# Fitting an antibody to an acidic edge of an anti-sigma F factor antagonist

A glutamate in a loop of this target is the hub of the binding site: the starting antibody pairs its charge with arginines and hydrogen-bonds to its backbone. The protein is an anti-sigma F factor antagonist from Oscillospiraceae, possibly just one domain of it. All structures and binding effects here are computed predictions, not laboratory measurements.

Target sequence: MRMEYIGTTLVVKLEGEIDQSCAAEIRTDIDRAILLKNAKNLILDFAGVSFMDSSGIGVIIGRYKQMKARGGKTMIIRTQPQVDKILELSGLKKIMDCG

Starting antibody Fv: VH: QVQLVQSGAEVKKPGSSVKVSCKASGGSYTLRTVGWVRQAPGQGLEWVGSVNTESGTTNYARKFQGRVTITADKSSNIAYMELTSLRFEDTAVYYCARVHKFGIANEDSGPSYKLRVWGQGTTVTVSS VL: QSALTQPPSASGSPGQSVTISCTGTYNDIGEYDAVSWYQQHAGKVPKLMIFEVSRRPSGVPDRFSGSKSGNTASLTVSGLQAEDEADYYCSSYVESSNSFVFGGGTKLTVL

Folding the sequences together gives this model.
């Protein structure tokens, strides 16, 4: 994961295929980075993500709830068509910005 | 808790063929790219080849070109490896594994594929 | 022959550290951080211990660490325990051939 801090925003650039075999590790890495600099907002950059299942949705939801509890926002950017469809079907586009 | 389940042990004669299956068990885990690795008795791990279940694209190690066919059935979520013209030295445990890329977009890591989820292995014995 | 060269054996006493080397070429090790390490106990399936040279999967103890210098990758097992006795294989994904290459394996003995 490539991570950068822009002010109080953590930007996480993900890649590959997100499924239940790696979701726990991705969650742990993001959570550690949030705590390290007390990030308030989160941008998840999906440009390199070619596949995601329901475990990936769970990672996103968990981070969304964590940021919201801190008064911040979560945004998903640069999704490929197949991932964008999964986000639409999951209902996440109704609660956070996706692009 | 993700598991790959392979077909049972096989005993074959030289010159025959074997087809080993590999499927996900215990959930809705989607096979994406499945690789095959073999290990002869007392020997190390050896790459056989792979199939991308979405595109059907295959990659075979040079040693197995012309003798191996790796396929996948997307509807059943099962991958297969068939090895023909069996020889005594083809006696080995054959593993399937999920060829997986995940994590950060790191320019230094490039194509950072790894084998994290493995099947239990299928013993193929070639004996006359 | 194996594409990656490992020592055939390594040993250490409990509590010590052991380093296993894995040497290849620029194309299979040097160019990218794509080296993985697998642990295999006798009669068991291989288990991923390290990926991307130095990253640990969830559940792997931090006494397992990896590094790379030039075309040589290294696995270090610190605080050696009896359960670490196993065969260890390095591997790398080689982009030019779209395939994995493996080292010949190292049998680690805990004395």
């Amino acid at each position: 994961m490539r991570m950068e801090y822009i002010g109080t925003t953590l930007v996480v650039k993900l890649e590959g295929e997100i499924d239940q075999s790696c979701a726990a590790e991705i969650r742990t890495d993001i959570d550690r980075a949030i705590l390290l600099k007390n990030a308030k907002n989160l941008i998840l950059d999906f440009a390199g993500v070619s596949f995601m299942d329901s475990s990936g949705i769970g990672v996103i939801i968990g981070r969304y709830k964590q940021m919201k509890a801190r008064g911040g926002k979560t945004m998903i950017i640069r999704t490929q068509p197949q991932v964008d469809k999964i986000l639409e079907l999951s209902g996440l586009k109704k609660i956070m910005d996706c692009g | 808790q993700v598991q790959l389940v392979q077909s049972g042990a096989e005993v074959k004669k030289p010159g025959s063929s074997v087809k080993v299956s590999c499927k996900a068990s215990g959930g809705s885990y989607t096979l994406r790219t499945v690789g095959w690795v073999r290990q002869a008795p007392g020997q190390g791990l050896e790459w056989v080849g792979s199939v991308n279940t979405e595109s059907g694209t295959t990659n075979y190690a040079r040693k197995f070109q012309g003798r191996v066919t790796i396929t996948a059935d997307k509807s059943s979520n099962i991958a297969y490896m068939e090895l023909t013209s069996l020889r005594f030295e083809d006696t080995a445990v054959y593993y399937c594994a999920r060829v997986h890329k995940f994590g950060i977009a790191n320019e230094d890591s490039g194509p950072s594929y790894k084998l994290r989820v493995w099947g239990q292995g299928t013993t193929v014995t070639v004996s006359s | 022959q194996s594409a990656l060269t490992q020592p055939p054996s390594a040993s250490g006493s409990p509590g010590q550290s052991v380093t296993i080397s894995c040497t290849g070429t620029y194309n299979d090790i040097g160019e990218y951080d794509a080296v993985s390490w697998y642990q295999q106990h006798a009669g068991k399936v291989p288990k991923l211990m390290i990926f991307e040279v130095s990253r640990r999967p969830s559940g792997v103890p931090d006494r397992f660490s990896g590094s790379k210098s030039g075309n040589t990758a290294s696995l270090t097992v610190s605080g050696l325990q009896a359960e670490d006795e196993a065969d260890y294989y390095c591997s790398s994904y080689v982009e030019s051939s779209n395939s994995f290459v493996f080292g010949g394996g190292t049998k680690l003995t805990v004395l």

Numbering runs sequentially along each chain, not by an antibody scheme. The hub, target Glu17, lies between a strand carrying Lys13 and Glu15 and a helix carrying Glu25 and Asp29. Each mutant is made from, and compared with, the best design so far, called the baseline.

## The acidic loop and the helix

Should heavy-chain Tyr29→Phe/Arg116→Ala with light-chain Arg56→Ser bind worse than the baseline? Yes, it is predicted to be far worse, and no reliable binding mode emerges.

In the baseline, heavy-chain Tyr29 hydrogen-bonds to target Asp19, and heavy-chain Arg116 bonds to the backbone of target Ser21 and forms a salt bridge with Glu25. Light-chain Arg56 only grazes Glu25. Stripping a hydroxyl and positive charges from an acidic interface is a plausible cause, though the mutations cannot be judged separately.

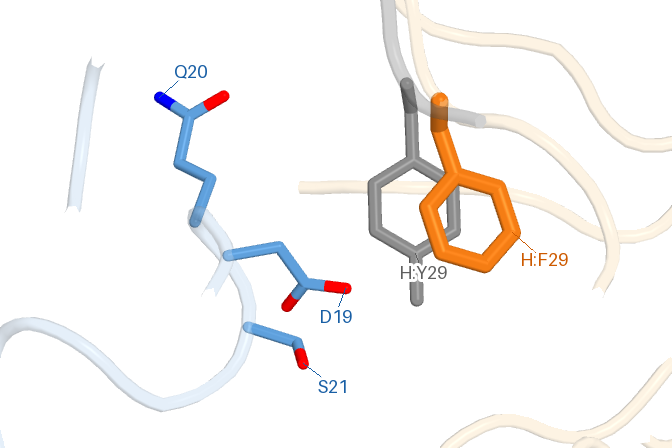
Heavy-chain Tyr29→Phe near target Asp19, Gln20 and Ser21, with the old side chain gray, the new one orange and target residues blue. Dashes in these pictures mark polar contacts in a single prediction; the text goes by what most predictions agree on, which may be fewer bonds.

Would the antibody bind better or worse after heavy-chain Arg116→His/Val117→Thr with light-chain Phe51→Trp? Far worse, the prediction says, with its placement left uncertain.

Histidine is shorter than arginine and mostly neutral, so it probably cannot keep the salt bridge to target Glu25. Heavy-chain Val117 only brushes target Ser21, while light-chain Phe51 rests against Glu25, where tryptophan adds bulk. Any of these could contribute.

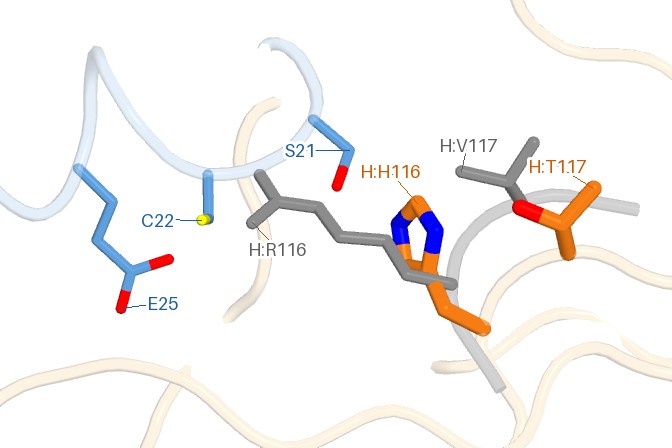
Heavy-chain Arg116→His/Val117→Thr near target Ser21, Cys22 and Glu25.

## CDR-H3 along the target strand

How does predicted affinity change with heavy-chain Gly103→Phe? It falls steeply, and the complex can no longer be modelled with confidence.

This CDR-H3 glycine hydrogen-bonds to target Glu15, backbone to backbone. Such pairing needs a close approach, and a large ring probably crowds the target or disfavors the loop shape that glycine allows.

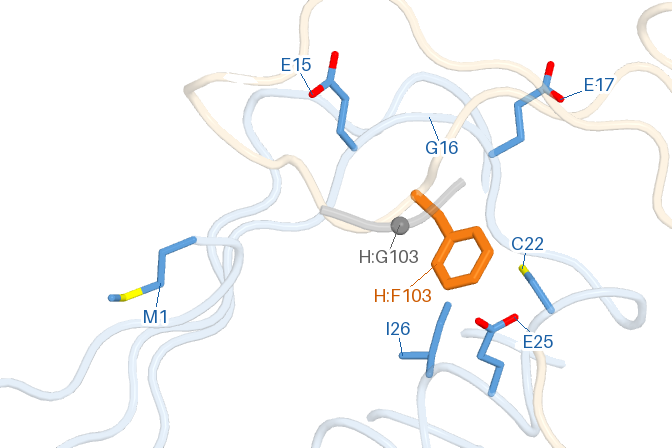
Heavy-chain Gly103→Phe among target Glu15, Gly16, Glu17, Cys22 and Ile26.

Is heavy-chain Tyr29→Phe/Lys101→His/Ala105→Pro expected to bind worse than the baseline? Yes, far worse, without a dependable pose.

In the baseline, heavy-chain Lys101 pairs its backbone with target Glu17, and heavy-chain Ala105 does the same with target Lys13. Proline has no amide hydrogen and stiffens the chain, which could spoil that pairing. The hydroxyl facing target Asp19 also disappears, so the cause stays open.

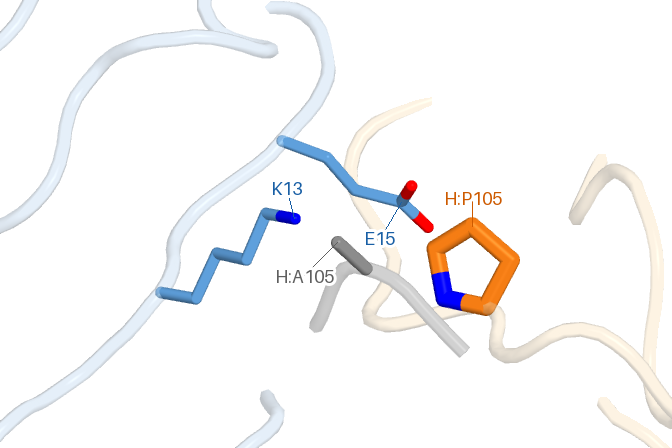
Heavy-chain Ala105→Pro near target Lys13 and Glu15, with the mutant laid onto the earlier design's pose.

Would the antibody bind better or worse after heavy-chain Ile104→Tyr? Far better, as modelled, and this mutant becomes the baseline.

The isoleucine lies against target Met1 and Arg2 at the chain's start. Tyrosine touches Arg2, Met3, Val12 and Leu14 and hydrogen-bonds to Asp29. It seems to link strand and helix, with its ring on a nonpolar patch and its hydroxyl at a carboxylate. Heavy-chain His100 also gains a hydrogen bond to target Asp19, and heavy-chain Phe102 reaches target Leu14, although heavy-chain Tyr29 leaves target Gln20.

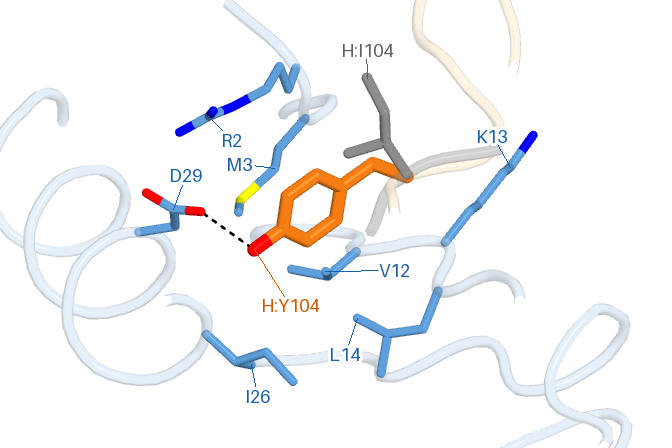
Heavy-chain Ile104→Tyr among target Arg2, Met3, Val12, Leu14 and Asp29.

What happens to predicted affinity with heavy-chain Gly103→Pro and light-chain Phe51→Met/Arg55→Thr? It drops sharply, and no trustworthy pose is found.

Like phenylalanine, proline may disturb the glycine's backbone bond to target Glu15. However, threonine also removes the salt bridge that light-chain Arg55 makes to target Glu25 in this baseline, despite lying near the like-charged target Arg2. Light-chain Phe51 has little contact to lose by now. The blame cannot be divided.

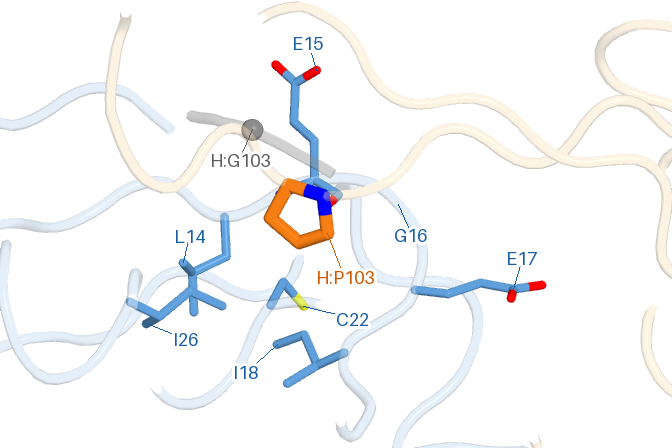
Heavy-chain Gly103→Pro near target Leu14, Glu15, Gly16, Glu17 and Cys22.

Should heavy-chain Asn106→Gln with light-chain Phe51→Arg/Glu95→Asp bind worse than the baseline? No, it is predicted to bind better, and all three mutations carry forward.

The asparagine only skims the target's N-terminal region, whereas the longer glutamine settles against Arg2. Light-chain Arg51 turns a glancing contact with target Glu25 into a salt bridge, though it sits near target Arg2 and light-chain Arg55 loses its own bridge to Glu25. Neither glutamate nor aspartate at light-chain position 95 makes lasting contact with the target. Extra reach and charge pairing may both help, but neither is tested alone.

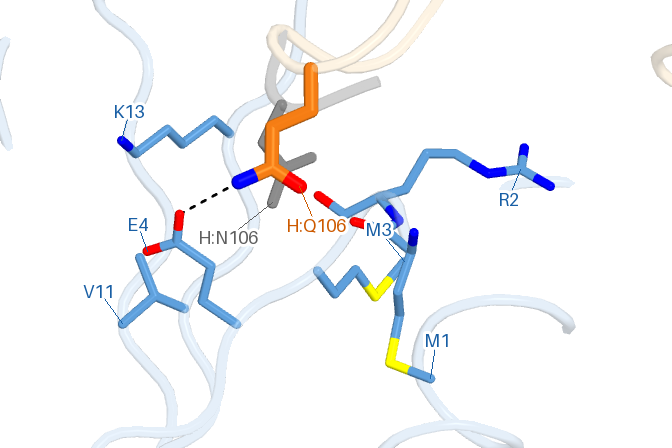
Heavy-chain Asn106→Gln near target Arg2, Met3, Glu4, Val11 and Lys13.

Does the heavy-chain Tyr104→His mutant bind better or worse? Far worse, according to the prediction.

Histidine bonds to the backbone of target Met1, giving up tyrosine's nonpolar contacts and its bond to Asp29. Heavy-chain Ala105 also loses its backbone pairing with target Lys13. The smaller, more polar ring apparently cannot anchor the loop in the same place.

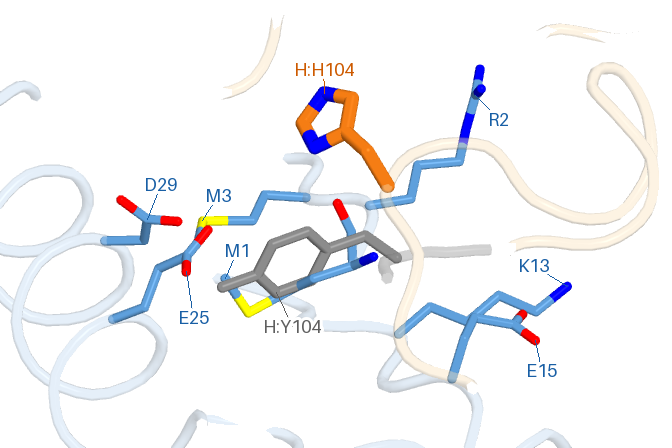
Heavy-chain Tyr104→His near target Met1, Arg2, Met3, Lys13 and Asp29.

How does predicted affinity respond to heavy-chain Lys101→His alone? It rises, and this mutant is the new baseline.

The lysine bonds to target Glu17 through backbone contacts and makes no salt bridge. Histidine keeps the backbone pairing and adds a hydrogen bond to target Glu15, which may outweigh the packing lost at heavy-chain Tyr104 and Ala105. The same mutation appears in a far poorer mutant above, on an earlier baseline, so a combination's result need not describe each member.

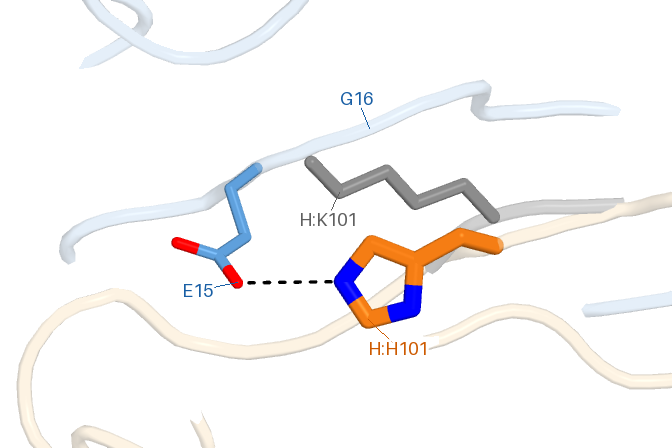
Heavy-chain Lys101→His beside target Glu15 and Gly16.

## The light-chain rim and the aromatic contacts

Is light-chain Pro57→Gln predicted to bind worse than the baseline? Yes, far worse.

Both side chains only graze target Glu25, so local contacts do not explain the drop. Elsewhere, heavy-chain Gln106 loses the hydrogen bonds it makes in this baseline to the backbone of target Val11 and Lys13. Proline may help indirectly by holding CDR-L2 in shape.

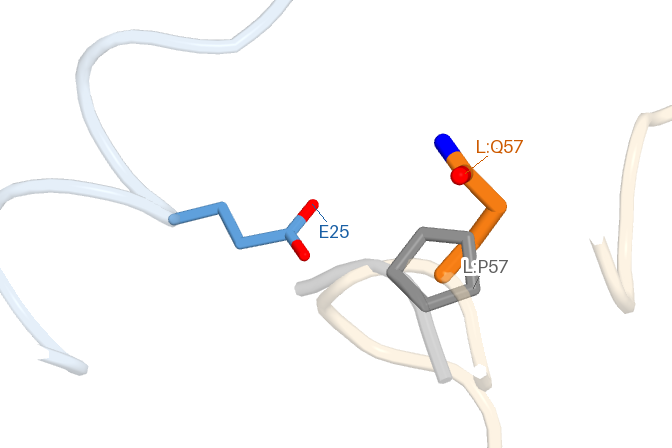
Light-chain Pro57→Gln near target Glu25.

Would binding be better or worse after heavy-chain Tyr29→Gly/Phe102→Asn with light-chain Ser58→Thr? Far worse in the prediction, which cannot settle on a convincing complex.

Glycine removes the side chain contacting target Asp19. Asparagine replaces a ring lying on target Cys22 and Ile26 with a small polar group. Light-chain Ser58 bonds to the backbone of target Glu25, where threonine's methyl might interfere. The lost rings look the likelier cause, but that is an inference.

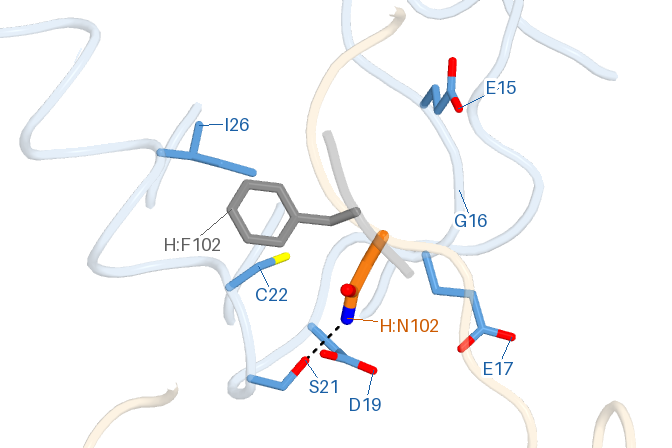
Heavy-chain Phe102→Asn near target Glu17, Ser21, Cys22 and Ile26.

What does the reversion heavy-chain Tyr104→Ile do to predicted affinity? It lowers it greatly.

Isoleucine now touches target Val12, Asp29 and Ile30, but cannot hydrogen-bond to Asp29 and misses Met3 and Leu14. Heavy-chain His100 loses its bond to target Asp19, and heavy-chain Gln106 loses its bonds to the strand. Nonpolar character alone seems insufficient here.

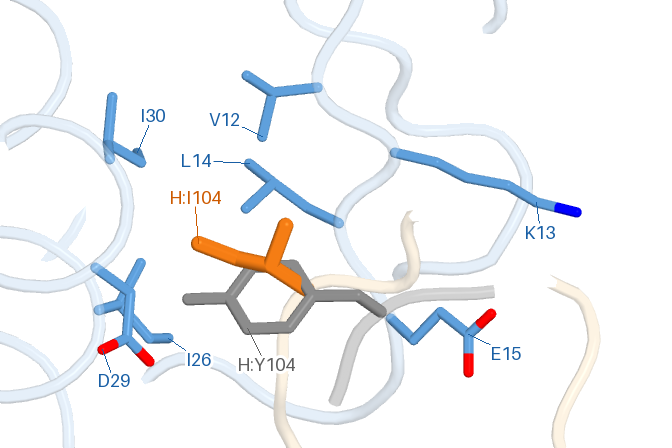
Heavy-chain Tyr104→Ile among target Val12, Leu14, Ile26, Asp29 and Ile30.

Should heavy-chain Tyr104→Ser bind worse than the baseline? Yes, computed binding is far weaker.

Serine keeps a hydroxyl but only brushes target Met1 and Glu15. Heavy-chain Gly103 and Ala105 both lose their backbone bonds to the strand. Taken with histidine and isoleucine, this suggests that the position needs tyrosine's combination of length, ring surface and polar tip.

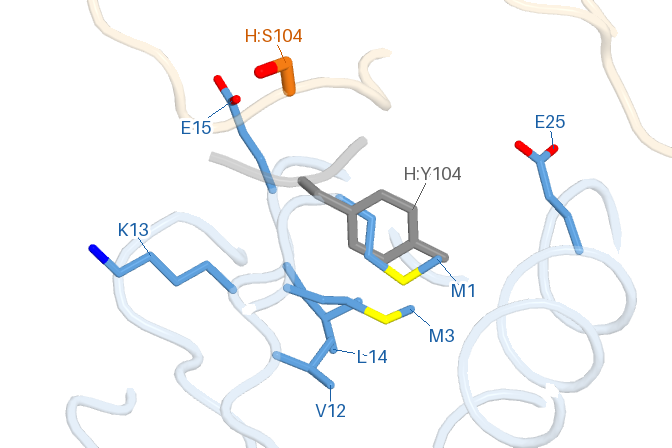
Heavy-chain Tyr104→Ser near target Met1, Met3, Val12, Leu14 and Glu15.

## Around target Asp19

Is predicted binding better or worse with heavy-chain Tyr29→Thr? Far worse.

Tyrosine lies against target Asp19 and hydrogen-bonds to it. Threonine keeps no stable contact, and heavy-chain Val2 comes away from target Gln20. A hydroxyl apparently needs enough reach to be useful. This fits the poor mutants containing phenylalanine or glycine here, though those carry other mutations.

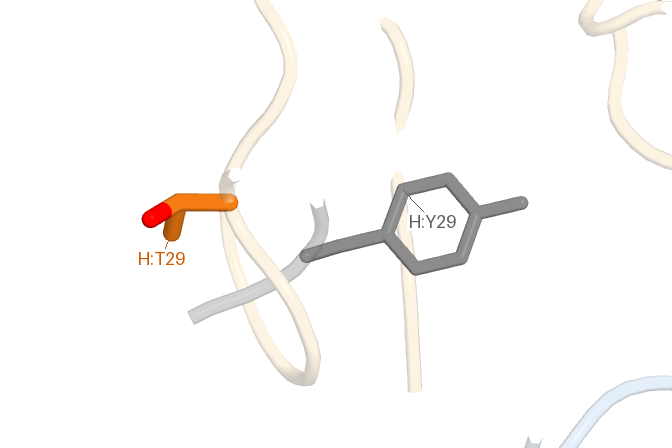
Heavy-chain Tyr29→Thr, with the old antibody laid onto the new pose and no target residue close enough to draw.

How does heavy-chain His100→Tyr affect predicted affinity? It falls a long way.

Tyrosine keeps histidine's bond to the backbone of target Glu17 and its packing on Glu17 and Cys22, and it adds contact with Ser21. It loses the hydrogen bond to Asp19, however. The compact histidine ring probably fits this polar spot in a way that extra surface cannot replace.

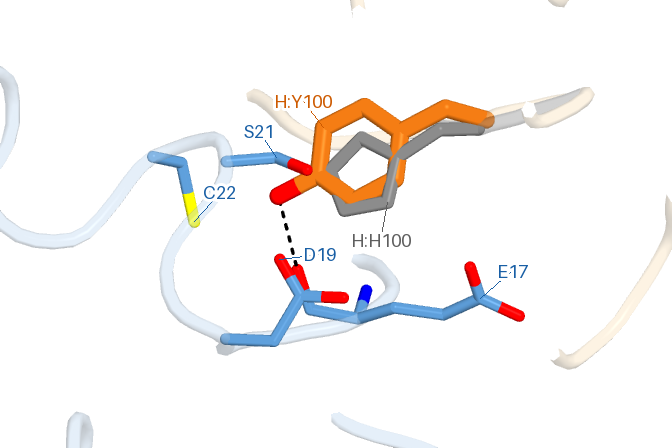
Heavy-chain His100→Tyr among target Glu17, Asp19, Ser21 and Cys22.

## What this target wants

The best design carries heavy-chain Lys101→His/Ile104→Tyr/Asn106→Gln and light-chain Phe51→Arg/Glu95→Asp. Its interface is modelled confidently, and it is predicted to bind far better than the starting antibody.

Final sequence: VH: QVQLVQSGAEVKKPGSSVKVSCKASGGSYTLRTVGWVRQAPGQGLEWVGSVNTESGTTNYARKFQGRVTITADKSSNIAYMELTSLRFEDTAVYYCARVHHFGYAQEDSGPSYKLRVWGQGTTVTVSS VL: QSALTQPPSASGSPGQSVTISCTGTYNDIGEYDAVSWYQQHAGKVPKLMIREVSRRPSGVPDRFSGSKSGNTASLTVSGLQAEDEADYYCSSYVDSSNSFVFGGGTKLTVL

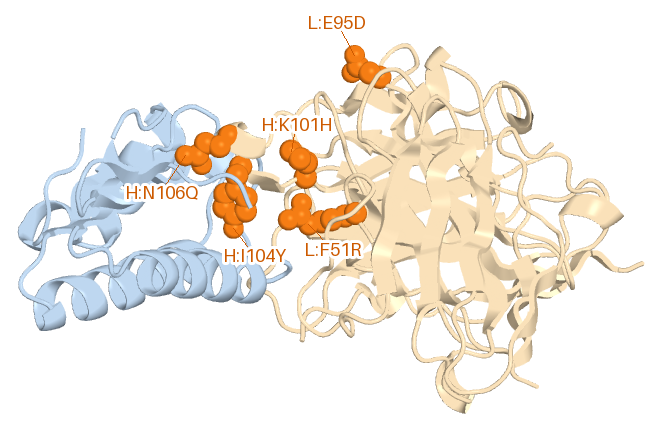
The whole final complex, with the target pale blue, the antibody pale orange and side chains that differ from the start as orange spheres.

The predictions favor a CDR-H3 that pairs its backbone with the target, using heavy-chain His101, Gly103 and Ala105 against Glu17, Glu15 and Lys13. Heavy-chain Gln106 adds bonds to the same strand. The clearest side-chain preference is heavy-chain Tyr104, which covers target Met3, Val12 and Leu14 while reaching Asp29. Nearby, heavy-chain Phe102 supplies a nonpolar ring for target Cys22 and Ile26.

For the acidic residues, the models favor well-placed hydrogen-bonding groups: heavy-chain Tyr29 and His100 for target Asp19, and heavy-chain His101 for Glu15. Arginines complete the interface, with heavy-chain Arg32 and Arg98 at the acidic loop, and heavy-chain Arg116 and light-chain Arg51 and Arg55 at the helix, although none is tested alone.

The predictions argue against bulk at heavy-chain positions 100 and 103, smaller side chains at heavy-chain 29 and 104, and replacing light-chain Pro57. Prolines in the paired stretch of CDR-H3 and loss of the helix-facing arginines also look unfavorable, though that evidence comes only from combined mutations.